Side-chain swaps in an antibody Fv against a Moraxellaceae immunity protein 40 domain-containing protein

The Fv covers a stretch of the target's beta strands, the loops beside them and one face of a helix, a surface that mixes tyrosines and aliphatic side chains with several acidic ones. The target is an immunity protein 40 domain-containing protein from Moraxellaceae, possibly just one domain of it. All structures and changes in binding here are computed, not measured.

Target: MPIELIQDFFVLCNDEKILILGGDIYEKLQDGQFVATYDNWYYEGYNFSESIEMANIYLNKLNEENLYVSFILNN

Starting Fv: VH: EVQLVQSGAEVKKPGESLKISCKGSGYYFDNSSIGWVRQMPGKGLEWMGIIWPHNSEIRYSPSFQGQVTISADKSITTAYLQWSSLKASDTAMYYCARIPNGGFEIKIYWGQGTLVTVSS VL: DIVMTQTPLSSPVTLGQPASISCRSSQSVLNRFGDTYLSWLQQRPGQPPRLLIYKVSNRASGVPDRFSGSGAGTDFTLKISRVEAEDVGVYYCMQSLGATITFGGGTKVEIK

In silico complex, binder last:
Amino acid sequence: MPIELIQDFFVLCNDEKILILGGDIYEKLQDGQFVATYDNWYYEGYNFSESIEMANIYLNKLNEENLYVSFILNN
Amino acid sequence: EVQLVQSGAEVKKPGESLKISCKGSGYYFDNSSIGWVRQMPGKGLEWMGIIWPHNSEIRYSPSFQGQVTISADKSITTAYLQWSSLKASDTAMYYCARIPNGGFEIKIYWGQGTLVTVSS
Amino acid sequence: DIVMTQTPLSSPVTLGQPASISCRSSQSVLNRFGDTYLSWLQQRPGQPPRLLIYKVSNRASGVPDRFSGSGAGTDFTLKISRVEAEDVGVYYCMQSLGATITFGGGTKVEIK
Repeated sequence: MPIELIQDFFVLCNDEKILILGGDIYEKLQDGQFVATYDNWYYEGYNFSESIEMANIYLNKLNEENLYVSFILNN
Repeated sequence: EVQLVQSGAEVKKPGESLKISCKGSGYYFDNSSIGWVRQMPGKGLEWMGIIWPHNSEIRYSPSFQGQVTISADKSITTAYLQWSSLKASDTAMYYCARIPNGGFEIKIYWGQGTLVTVSS
Repeated sequence: DIVMTQTPLSSPVTLGQPASISCRSSQSVLNRFGDTYLSWLQQRPGQPPRLLIYKVSNRASGVPDRFSGSGAGTDFTLKISRVEAEDVGVYYCMQSLGATITFGGGTKVEIK
């Protein structure tokens, strides 16, 4: 998911009470390939609102173009 | 409480196969990676490799690439370290750990260790 | 491969006196987003390792404030302000930048 779309995803997570366990950050290259940055975050709590806030704080630190996030969700 | 519990000590002969385990509990298994660390008798810590269970990505240290197999089974929250043919030089303590490579606060949880003894 | 070079190899210390352990990385351990992934581990005799310090200077939960970390670039230091008997063991620096992890060679702290 491109980073610029995360706010719409957070609205969905809030409405559906989805726990975000963390995420992995990828870079999209000019040839369209995705390369892992191996930067990530994780959340060890059980509060869905807190998990969304942590994801938002982490992702807003990333000031680069062409970044994509793969979220890890509970199931 | 977060715990990593490893399988028990092993006494083996050269050429035998072995698979040791690391079972995680008290957390969401998918939200962290599991690394394996070797400590030879009287020596320091050596990173062997790491697995991300949520996507099954594996990375090996160059010294251990092709020497061991790392795997995980999410259904039982367990990571594995496996040899197809043990050598006497594989005698060591083996630790599993959650060793993050990113995030805000870093928390590392260690297994108790599995002693593997390989002797003729 | 990032090489972590640790000095001294052994640090015999009188109880209540300070100890200082140095770690040098062969290259920067700063990630592209501004975090420095340098950690310190303690291994007491017969026990698994324990995280003391992460991201250069942050104490892990339950770690006494006599432990402190510092450094920048490629040079990092772990300090114990007043060594206690329970601090005996081997200390390792660790880098965890990207998909690879490497450890320093270890420093044995012992009471003389």

Binder residues carry H: or L: for the heavy or light chain, and target residues have no prefix. Numbering is sequential along each chain and follows no antibody scheme. Each design is made from the incumbent, meaning the best so far, and compared with it.

The first design combines H:W52S and H:I106V. In CDR-H2, H:W52 rests against Y38, while H:I106 in CDR-H3 only grazes Y42. Predicted affinity rises, and this becomes the incumbent. The serine makes no lasting contact, the valine still grazes Y42, and H:E57 loses its hydrogen bond to Y38. With only modest additions elsewhere, such as L:F33 against T37, the contacts do not readily explain the gain.

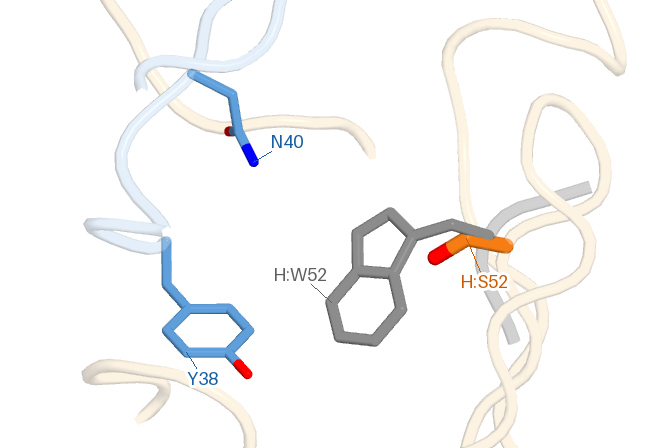
H:W52S near Y38 and N40, with the old side chain gray, the new one orange and target residues blue. Throughout, dashed lines are the polar contacts of just the one model drawn; the text counts only contacts that most of the models share.

Next come H:Y28K and H:N31Y in CDR-H1. H:Y28 lies against L21, E44 and Y46 and hydrogen-bonds to the G45 backbone. H:N31 touches L21 and Y42 and bonds to the backbones of L21 and Y43. The pair is predicted to bind far worse. The lysine finds no steady partner and the new tyrosine meets only I72, so the loop has probably lost both its aromatic packing and its polar anchor.

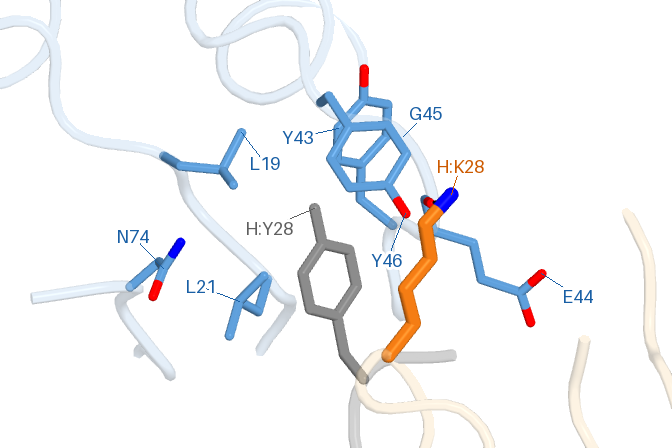
H:Y28K with L19, L21, Y43, E44, G45, Y46 and N74.

Another design pairs H:N31T, replacing the same asparagine, with H:E105D in CDR-H3, where the backbone hydrogen-bonds to Y42. It is far inferior by the score. The complex cannot be modelled with confidence, so there are no new contacts to interpret.

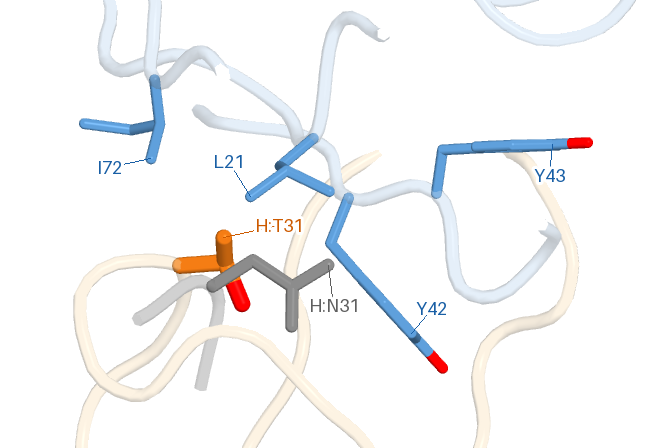
H:N31T with L21, Y42, Y43 and I72.

H:N55P and H:F104W change a CDR-H2 residue that brushes D24 and Y26 and a CDR-H3 ring seated on helix residues M54, I57 and Y58. Predicted affinity falls. The proline contacts D24, but the tryptophan misses M54, and the H:K107 backbone loses its bond to Y42. The indole may be too large for this seat, though proline could also strain its loop.

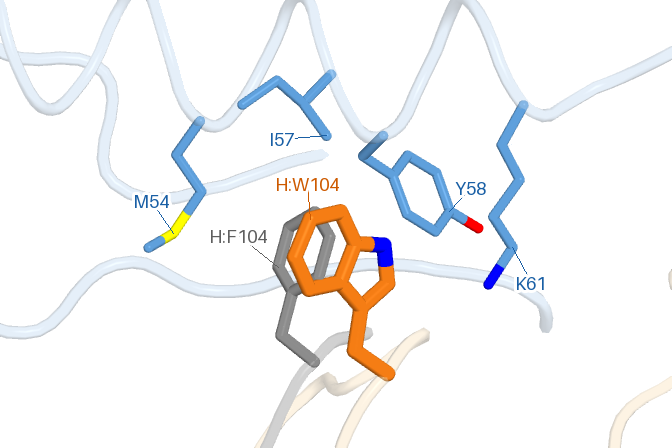
H:F104W beside M54, I57, Y58 and K61.

H:Y28F removes the hydroxyl from the tyrosine that bonds to G45, and H:F104L replaces the ring on the helix. Together they are computed to be unfavorable. H:F28 lies against L19, L21 and Y46 without the hydrogen bond, and H:L104 reaches only I57. Either the missing bond or the poorer coverage of the helix could be responsible.

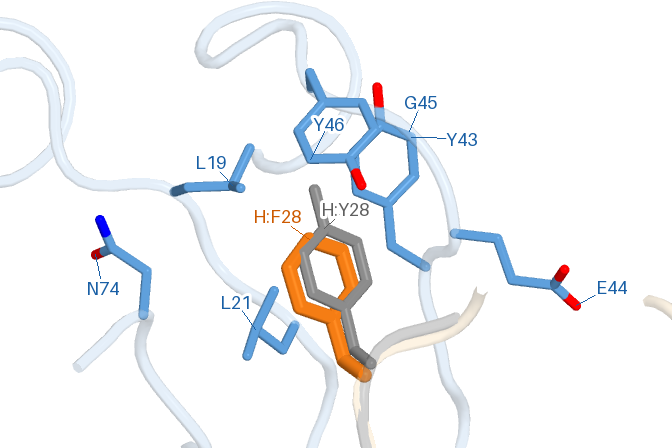
H:Y28F among L19, L21, Y43, E44, G45, Y46 and N74.

In CDR-H2, H:H54K and H:E57K replace a histidine that bonds to D24 and touches I72, and a glutamate that just reaches Y38. Predicted affinity falls sharply. No reliable placement of the Fv emerges, which leaves the cause open, but nearby acidic residues evidently do not guarantee that lysines help.

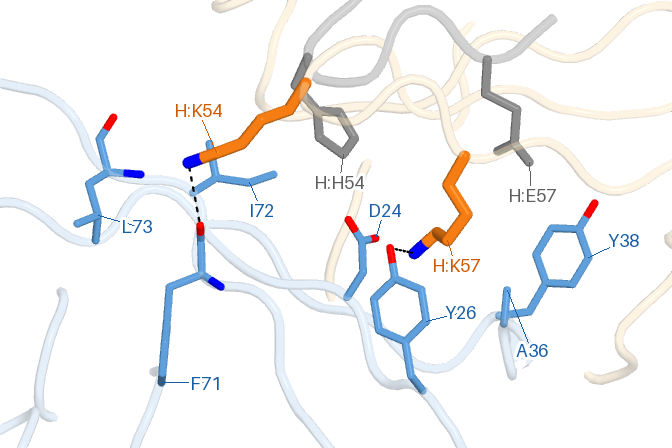
H:H54K and H:E57K with target residues including D24, Y26, Y38 and I72.

H:P100M and H:N101F alter neighbors in CDR-H3, where the proline touches Y42 and the asparagine lies along N40, W41 and Y42. Predicted binding is about unchanged, and the incumbent stays. Methionine reaches E44 as well as Y42, whereas phenylalanine only skims N40. A gain at one position may offset a loss at the other, or both may matter little.

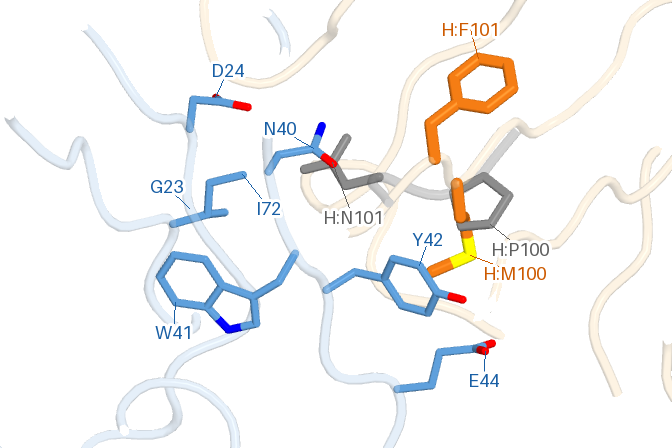
H:P100M and H:N101F with target residues including N40, W41, Y42 and E44.

The following design uses H:H54W at the contact with D24 and I72, and H:F104W at the helix. It is predicted to bind much worse. H:W54 keeps both partners, including the hydrogen bond, but H:W104 has no stable contact at all. This again suggests that tryptophan fits the helix poorly, although extra bulk in CDR-H2 may contribute.

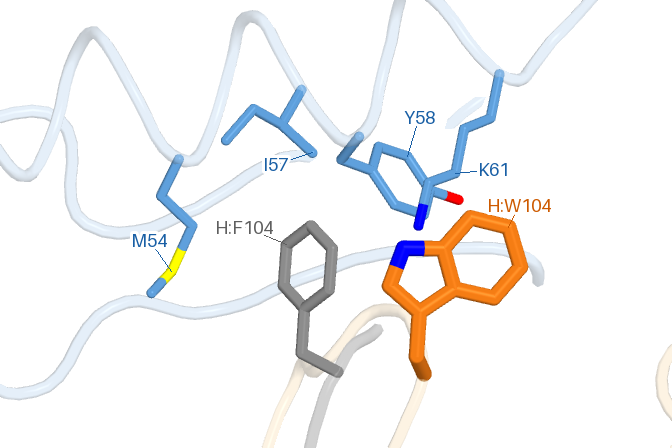
H:F104W with M54, I57, Y58 and K61.

H:P100L replaces the proline on Y42, while L:A99G trims a CDR-L3 alanine resting on Y38. This design is superior by the score, and both swaps carry forward. Leucine spans Y42 and E44, the glycine hardly reaches Y38, and H:F104 adds W41. H:Y28 trades E44 and G45 for N74, and H:N31 loses its bond to L21. Wider packing by leucine plausibly helps, this time with H:N101 intact, but the glycine's share cannot be separated.

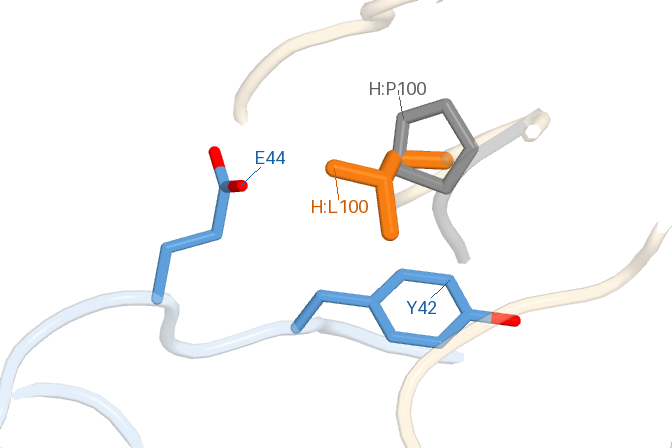
H:P100L beside Y42 and E44.

Then come H:S32L, at a CDR-H1 position with no steady contact, and H:G103E, at a CDR-H3 glycine whose backbone hydrogen-bonds to that of N40. The combination is computed to be strongly unfavorable. Glutamate keeps that bond, touches Y58 and forms a salt bridge with K61, yet hydrogen bonds vanish from H:Y28 to N74, H:N31 to Y43 and H:H54 to D24. Added bulk at either site may shift the heavy chain, costing more than a salt bridge returns.

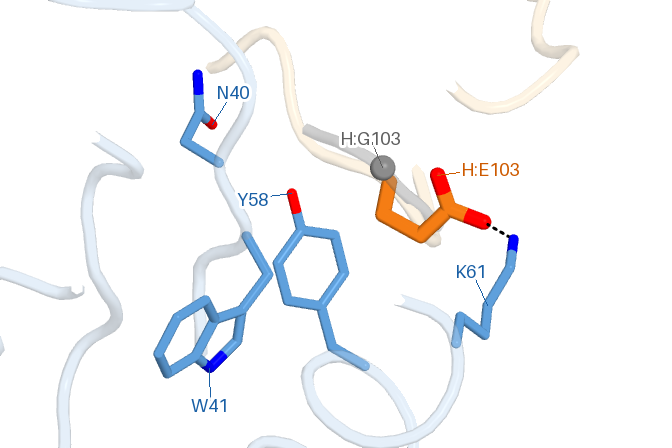
H:G103E with N40, W41, Y58 and K61.

H:N31I replaces the asparagine that touches L21 and bonds to the Y43 backbone, and L:I101P changes a CDR-L3 residue without a regular target partner. The result is inferior by the score. The proline likewise makes no steady contact, and H:I31 merely brushes I72. Isoleucine's side chain cannot hydrogen-bond, which is a likely cause.

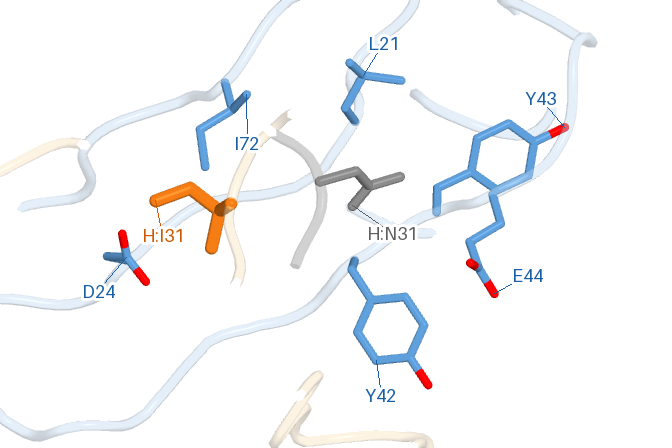
H:N31I with L21, D24, Y42, Y43, E44 and I72.

H:E57L removes a glutamate that bonds to Y38 in this incumbent, and H:G103Q revisits the glycine paired with N40. Predicted affinity drops steeply. Leucine leaves Y38, while glutamine keeps the backbone bond and leans on Y58. The lost hydrogen bond, crowding near the helix, or both may be to blame.

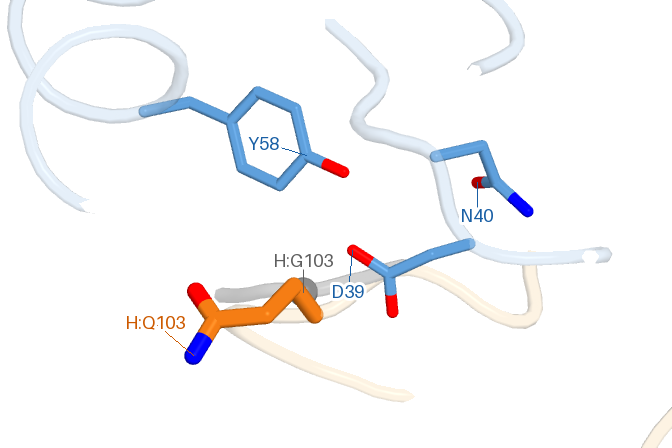
H:G103Q near D39, N40 and Y58.

H:G103S puts a smaller side chain on that glycine, alongside L:R32A in CDR-L1, where arginine touches T37 and forms salt bridges with E27 and E64. The design is predicted to bind far worse. Serine retains the N40 bond, contacts Y58 and bonds to K61, but alanine only grazes T37 and E64. Losing the salt bridges is probably costly, though giving up glycine may be too.

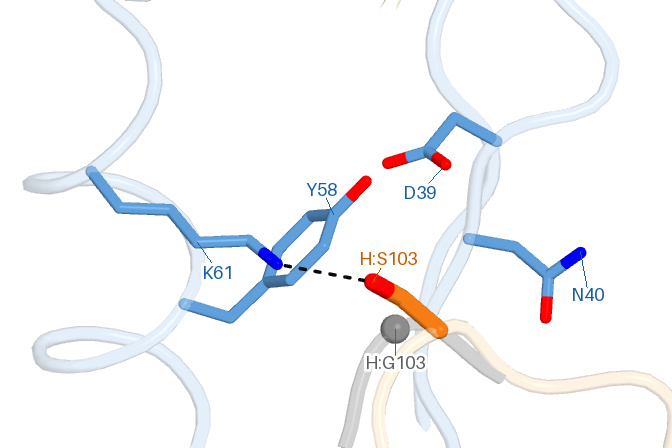
H:G103S with D39, N40, Y58 and K61.

In CDR-H3, H:F104M changes the ring now touching W41, M54, I57 and Y58, and H:Y109W changes a tyrosine that contacts and hydrogen-bonds to E44. These swaps are computed to be unfavorable. Methionine holds only M54 and Y58, and tryptophan scarcely meets E44. A flexible chain probably fills the helix site less well than a phenyl ring, though the tryptophan's bulk could also count.

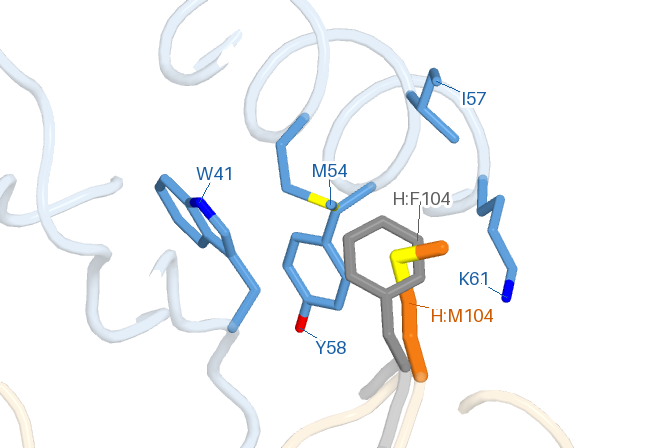
H:F104M with W41, M54, I57, Y58 and K61.

H:S52W restores tryptophan where serine has no steady contact, and H:Y109G removes the tyrosine on E44. Predicted affinity rises, making this the incumbent. H:W52 sits on Y38 again and the glycine has no stable contact, while H:Y28 regains E44 and G45 and H:N31 recovers its bond to L21. Removing the tyrosine may let CDR-H1 settle. Since designs improve both on losing and on regaining H:W52, its own value is unclear.

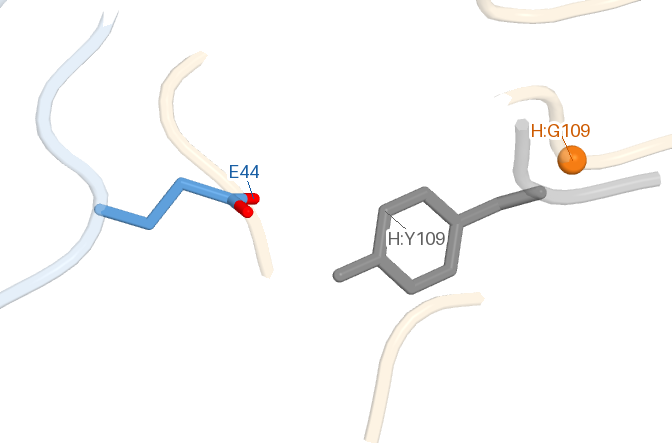
H:Y109G beside E44.

That design is the best overall and is far superior to the start by the score. It differs from the start by H:P100L, H:I106V, H:Y109G and L:A99G, and its interface is predicted with moderate confidence.

Final Fv: VH: EVQLVQSGAEVKKPGESLKISCKGSGYYFDNSSIGWVRQMPGKGLEWMGIIWPHNSEIRYSPSFQGQVTISADKSITTAYLQWSSLKASDTAMYYCARILNGGFEVKIGWGQGTLVTVSS VL: DIVMTQTPLSSPVTLGQPASISCRSSQSVLNRFGDTYLSWLQQRPGQPPRLLIYKVSNRASGVPDRFSGSGAGTDFTLKISRVEAEDVGVYYCMQSLGGTITFGGGTKVEIK

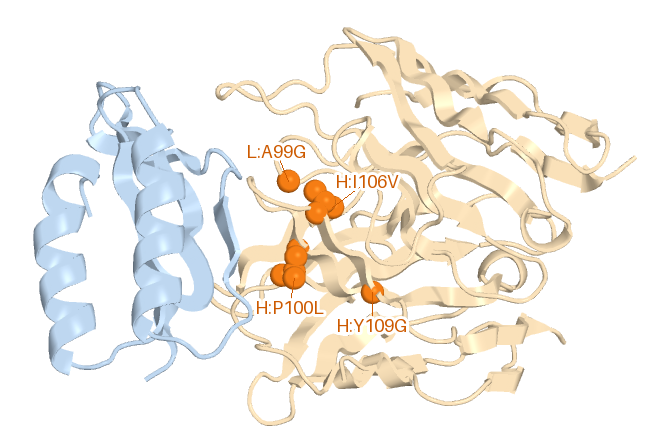
The final complex, with the target pale blue, the binder pale orange and side chains that differ from the start as orange spheres.

Because every swap comes with a partner, preferences at single positions are inferences. The predictions favor phenylalanine at H:104 against W41 and the helix, tyrosine at H:28 for packing and a bond to the target backbone, and asparagine at H:31 for the backbones of L21 and Y43. They also favor leucine at H:100 over Y42 and E44, and glycine at H:103 beside N40. Around these, the best model keeps H:H54 on D24, H:E57 on Y38 and L:R32 between E27 and E64, and needs no side chain at H:109. It also retains salt bridges from H:R98 and H:K107 to E44 and the packing of L:F33, none of which is varied here. The predictions argue against tryptophan or nonaromatic replacements at H:104, side chains at H:103 even when they add contacts, the pair of lysines in CDR-H2, and swaps that strip CDR-H1 of its hydrogen bonds.